Scientist: The target is a YbaB/EbfC DNA-binding family protein from Glycomyces.

Target sequence: MFEDPEGYMRDFQGRMAAMVERASSLNEAMATASATAASPDGEVEVTVAVGGSLQELRLTPAIKQMSAQSLAEMIKAVYREAAEDAGRNATGALADVFGEDNDLVRQARARTQGED

Starting minibinder: NNRYYPLALILIRAEALKEELEAARAAGDSDAMVDLVDEFADFAAEQFEKNPELDAEGIMRFLALYFFGGDDSEESRRLARRLLRRVRRRLRRR

Predicted structure:
């Protein structure tokens, strides 16, 4: 163990710079940790953020041939698919920030996959 | 003055909190775990106020997974909810 003031400051500055870069990467990953899903024929497209927030709902004119009830069920189904995909993206972002070998990152992945 | 400096501070504190929570859990010290969660929530909220462009909700949900995602106990769920609720409450006061 060394008491080198100049070496200590270089090490601290290096660790801070690395964490700032990881923070920037996390922020970008949260923005891209959304997921988009669509119905089989493209009538409905849904984008969901990691936290479950609905970011985008796109409908085509084809929905005019559907009952309101059928459309509602399709939207819910597409939302569930997008939300599951967003959860998987979040687990990937966790691994990027804290390392893939971290036991808690592994357990977080298991919880996310179990919710599929 | 880097706009991600507040988030970097949150992440550094989160790594330290992770170790502190594991120690408190091993000691069975539920009061210490609550205090640690509250202190981190307050610290994180202060950092989010310094950069409102950060997605506080998304980042805190991500950190809740980091702290508690490996433990499906009722205590861990309660602490995760407490963490998120406290940050939300502190940010609404502004």
């Amino acid at each position: 163990m060394f008491e080198d003031p100049e070496g200590y400051m270089r090490d601290f500055q290096g660790r801070m710079a690395a964490m700032v870069e990881r923070a920037s990467s996390l922020n970008e990953a949260m923005a891209t940790a959304s997921a988009t899903a669509a119905s089989p024929d493209g009538e409905v497209e849904v984008t969901v953020a990691v936290g479950g927030s609905l970011q985008e709902l796109r409908l085509t004119p084809a929905i005019k041939q559907m009952s309101a009830q059928s459309l509602a069920e399709m939207i819910k189904a597409v939302y569930r698919e997008a939300a599951e995909d967003a959860g998987r993206n979040a687990t990937g972002a966790l691994a990027d920030v804290f390392g893939e070998d971290n036991d808690l990152v592994r357990q977080a992945r298991a919880r996310t996959q179990g919710e599929d | 003055n880097n706009r991600y400096y507040p988030l970097a501070l949150i992440l550094i504190r989160a790594e330290a909190l992770k170790e502190e929570l594991e120690a408190a859990r091993a000691a069975g010290d539920s009061d210490a775990m609550v205090d640690l969660v509250d202190e981190f929530a307050d610290f994180a909220a202060e950092q989010f106020e310094k950069n409102p462009e950060l997605d506080a909700e998304g980042i805190m949900r991500f950190l809740a997974l980091y702290f508690f995602g490996g433990d499906d106990s009722e205590e861990s769920r309660r602490l995760a909810r407490r963490l998120l609720r406290r940050v939300r409450r502190r940010l609404r006061r502004r």

Colleague: All structures and binding changes here are computed predictions, not measurements.

Scientist: Does A to Y at binder position 8 lose or gain affinity?

Colleague: It loses predicted affinity, so the start remains the baseline. Neither design docks convincingly, so contacts cannot explain this helix 1 substitution.

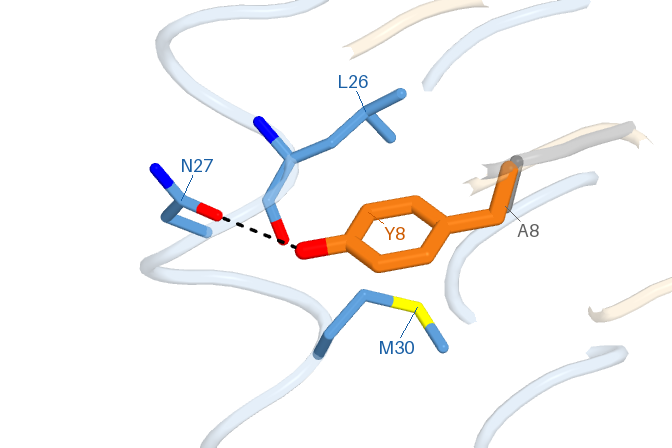
A to Y at position 8, old binder overlaid on the new pose: old side chain gray, new orange, and target L26, N27 and M30 blue. The close-ups each come from a single predicted structure, whose polar contacts are dashed; the text goes by what most predictions agree on, which may be fewer bonds.

Scientist: Judge N to S at position 1 with D to N at 55: does binding drop?

Colleague: No, predicted binding climbs, making this the baseline. A credible interface appears, where the binder's loop residues S1 and N55 respectively graze target V20 and make a backbone hydrogen bond to target N27. Removing a charge may help, but neither substitution is isolated.

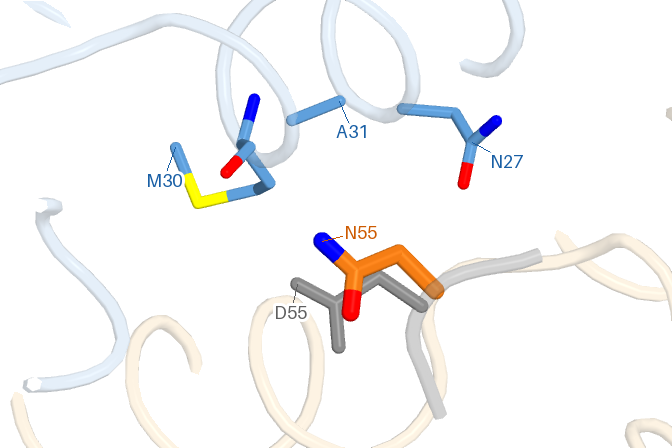
D to N at position 55, with target N27, M30 and A31.

Scientist: Does I to F at position 12 with G to P at 58 favor binding?

Colleague: Predicted binding hardly moves, and the baseline stays. Either residue at 12 meets target M16 and M19. In helix 3, proline rests against target M30, which glycine only brushes, without net benefit.

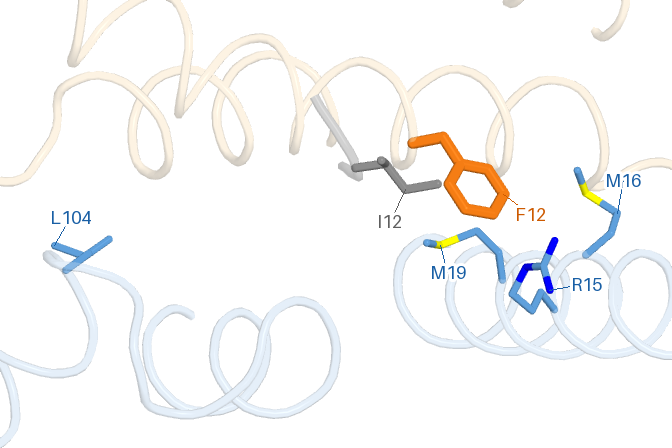
I to F at position 12, with target M16 and M19.

Scientist: Is L to P at position 9 with E to L at 15 a gain or loss?

Colleague: A large predicted loss. In the baseline, L9 skims target M16 and E15 lies against target F98; this design has no reliable placement. Proline may disrupt helix 1, though either substitution could be responsible.

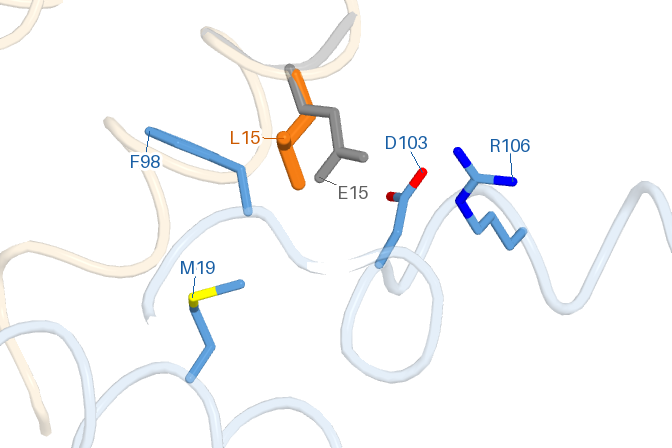
E to L at position 15, overlaid on the earlier pose, with target M19 and F98.

Scientist: Does binding drop with L to Q at position 9 and E to N at 15?

Colleague: Yes, it is predicted to drop, so neither pair is kept. Docking is again uncertain, even without proline. The original residues may support the helix or its fit against target M16 and F98.

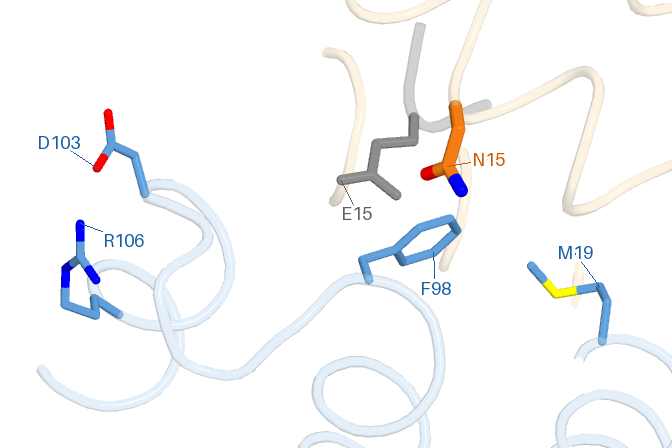
E to N at position 15, with target M19 and F98.

Scientist: Comment on A to M at position 8 with F to W at 62.

Colleague: The pair strongly disfavors predicted binding and is discarded. Binder A8 nestles against target M19 and V20, while F62, in helix 3, meets target L26, M30, A90, A93, L94 and F98. Enlarging both leaves no dependable complex, perhaps through crowding at either site.

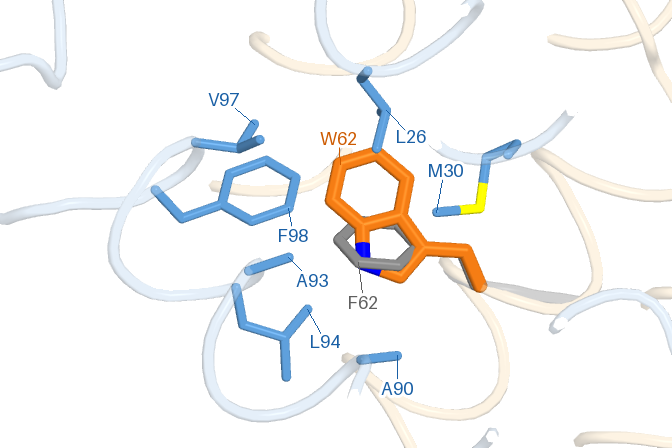
F to W at position 62, overlaid on the earlier pose, with target M30, L94 and F98.

Scientist: Does I to F at position 12 alone gain affinity?

Colleague: Neither gain nor loss is predicted, so I12 stays. The ring touches the same target methionines, M16 and M19, which isoleucine apparently covers adequately.

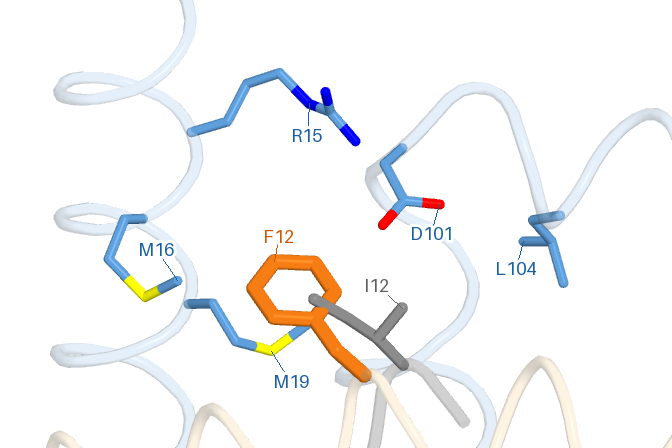
I to F at position 12, with target R15, M16 and M19.

Scientist: Judge L to T at position 11: does binding drop?

Colleague: Yes, predicted binding drops sharply, so L11 stays. From helix 1, leucine contacts target M19, A23 and L26; with threonine, no clear docking emerges. Shorter, polar and less suited to helices, threonine probably serves this hydrophobic patch poorly.

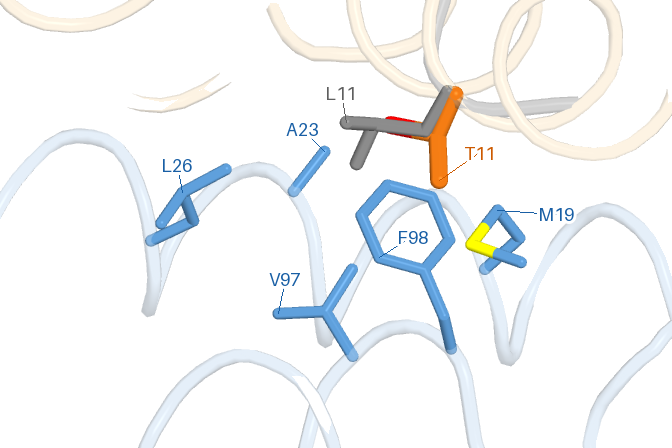
L to T at position 11, overlaid on the earlier pose, with target M19, A23 and L26.

Scientist: Does E to Q at position 15 with F to V at 62 favor or disfavor binding?

Colleague: It favors predicted binding and becomes the baseline. Glutamine keeps the contact with target F98, while valine retains only target M30 and L94. Removing charge beside an aromatic ring or relieving crowding could help; their contributions cannot be separated.

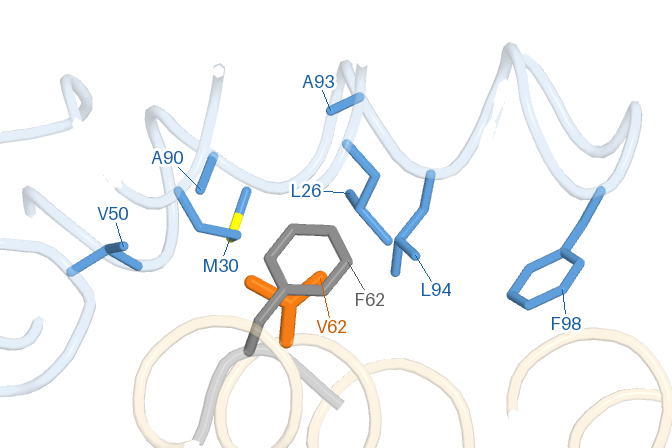
F to V at position 62, with target M30, L94 and F98.

Scientist: Does G to P at position 58 alone lose or gain affinity?

Colleague: It gains predicted affinity and is carried forward. Glycine's faint contacts with target M30 and V50 become firmer with proline, which may also stiffen this part of helix 3. Binder Q15 and N55 gain hydrogen bonds to the backbones of target F98 and N27, respectively, though some packing elsewhere is lost. Proline's earlier neutral pairing suggests that context matters.

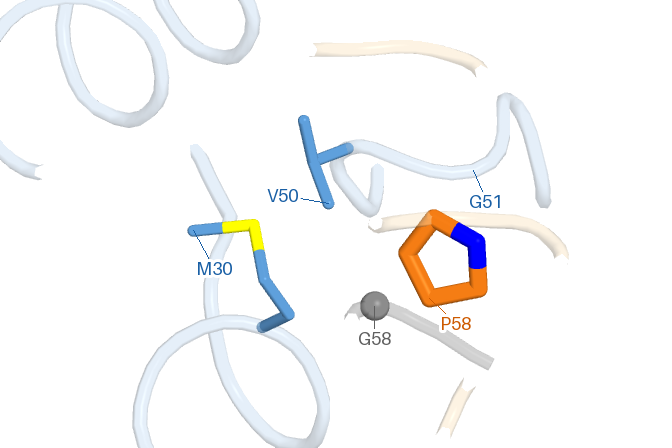
G to P at position 58, with target M30, V50 and G51.

Scientist: Does binding drop with N to Q at position 55?

Colleague: No, it holds steady in the prediction, and N55 stays. The longer glutamine keeps its backbone hydrogen bond to target N27 but trades the others for packing against target N27 and M30, apparently an even exchange.

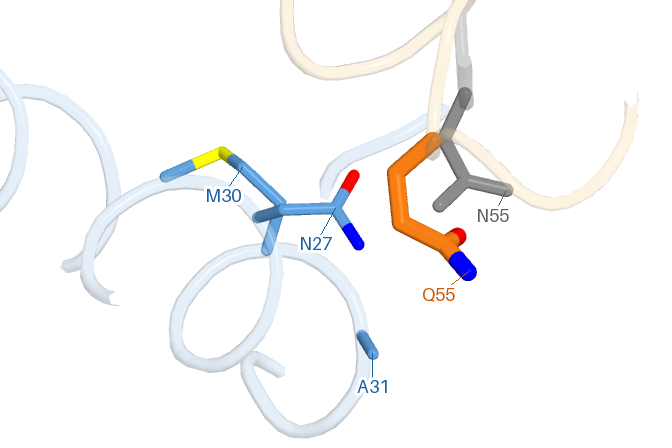
N to Q at position 55, with target N27, M30 and A31.

Scientist: Does A to R at position 32 favor or disfavor binding?

Colleague: It is predicted to do neither, leaving the baseline unchanged. Neither residue at this helix 2 position touches the target consistently.

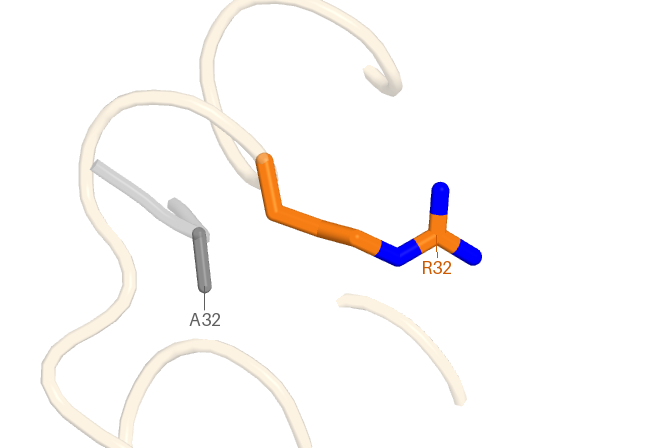
A to R at position 32, with no target residue close enough to draw.

Scientist: Is affinity lost or gained with Y to I at position 66?

Colleague: Computed affinity is about level, so Y66 stays. Isoleucine preserves helix 3's contacts with target L94 and F98 and adds T91, suggesting that hydrophobic coverage matters more than the ring.

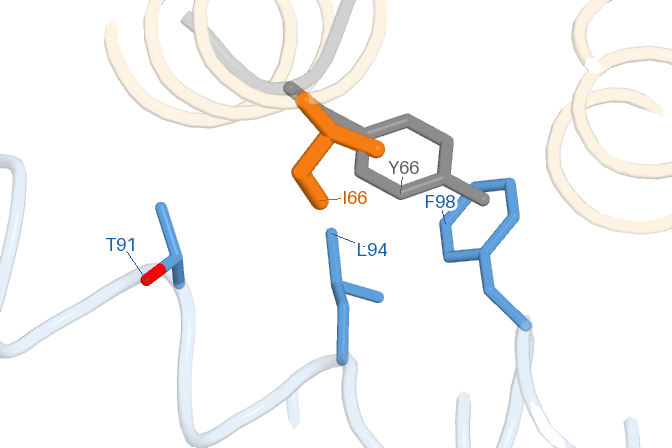
Y to I at position 66, with target T91, L94 and F98.

Scientist: Judge V to L at position 62: does binding drop?

Colleague: No, predicted binding climbs greatly, giving a new baseline. Valine by now contacts target A90, T91 and L94; leucine spans target M30, V50, A90, A93 and L94. It plausibly fills this hydrophobic site better, with more reach than valine and less bulk than the aromatics.

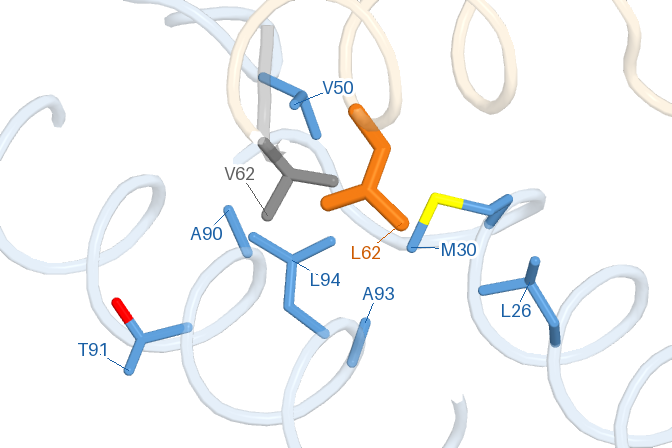
V to L at position 62, with target M30, V50, A90, A93 and L94.

Scientist: On this baseline, does I to F at position 12 favor binding?

Colleague: It makes little predicted difference and is not kept. The ring adds target R15 to the M16 and M19 contacts, but an extra contact need not help.

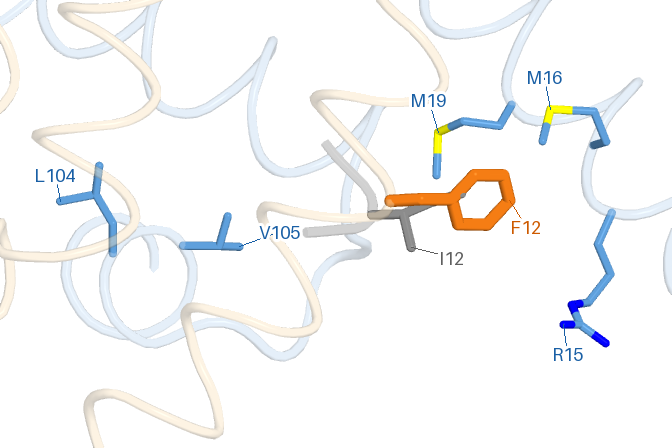
I to F at position 12, with target R15, M16 and M19.

Scientist: Does N to F at position 55 with I to T at 59 lose or gain affinity?

Colleague: Predicted affinity falls steeply, and the baseline stands. Binder N55 hydrogen-bonds to target N27, and I59 in helix 3 leans on target M30; the new design cannot be placed reliably. Losing the amide, the hydrophobic contact or both could explain it.

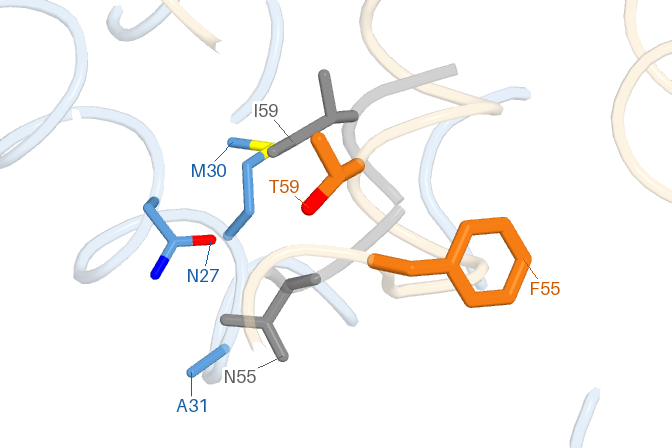
N to F at position 55 and I to T at 59, overlaid on the earlier pose, with target N27, M30 and A31.

Scientist: Does binding drop with M to A at position 33 and R to E at 61?

Colleague: No, predicted binding holds steady, and neither is kept. Position 33, in helix 2, makes no lasting target contact either way. In helix 3, R61 touches target A49 and V50 and hydrogen-bonds to target S53; glutamate instead bonds to target G51's backbone, possibly compensating.

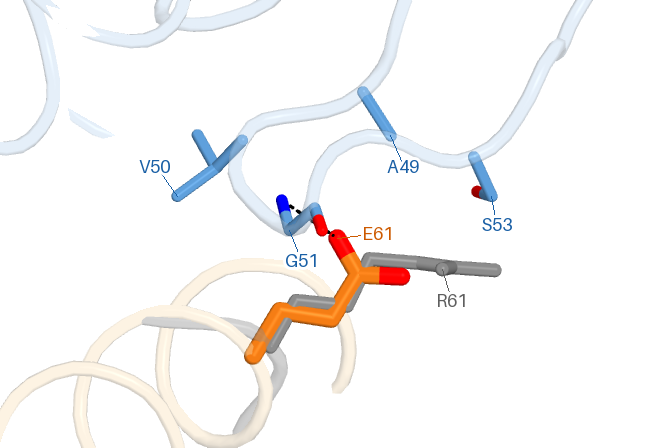
R to E at position 61, with target A49, V50, G51 and S53.

Scientist: Which design is best overall?

Colleague: The one carrying S1, Q15, N55, P58 and L62, predicted to bind far better than the start: SNRYYPLALILIRAQALKEELEAARAAGDSDAMVDLVDEFADFAAEQFEKNPELNAEPIMRLLALYFFGGDDSEESRRLARRLLRRVRRRLRRR

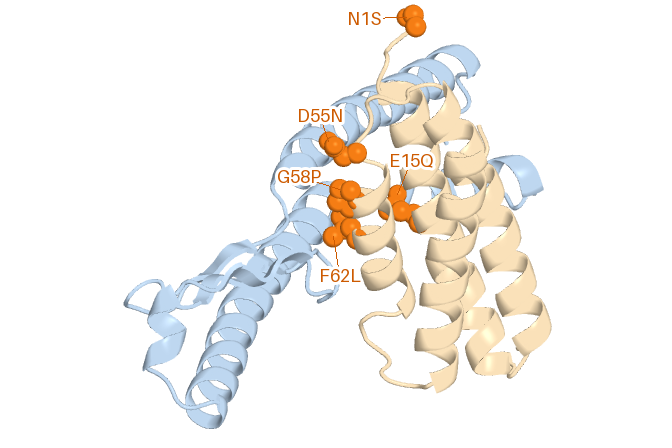
The final complex, with target pale blue, binder pale orange and side chains differing from the start as orange spheres.

Scientist: What does this target want from a binder?

Colleague: The predictions favor a hydrophobic face on helices 1 and 3. The clearest evidence supports binder L11 against target M19, A23 and L26, binder L62 between target M30 and L94, and binder P58 beside target M30. They also favor an amide at 55 near target N27, and possibly Q15, a small A8 and a hydrophobic I59 in the binder, though these preferences rest on paired substitutions.

Binder positions 12 and 66 accept either the aliphatic or aromatic residue tried, and 61 appears to tolerate either charge. Avoid threonine at 11 and, more tentatively, proline or glutamine at 9, leucine or asparagine at 15, bulk at 8, phenylalanine at 55, threonine at 59 and tryptophan at 62.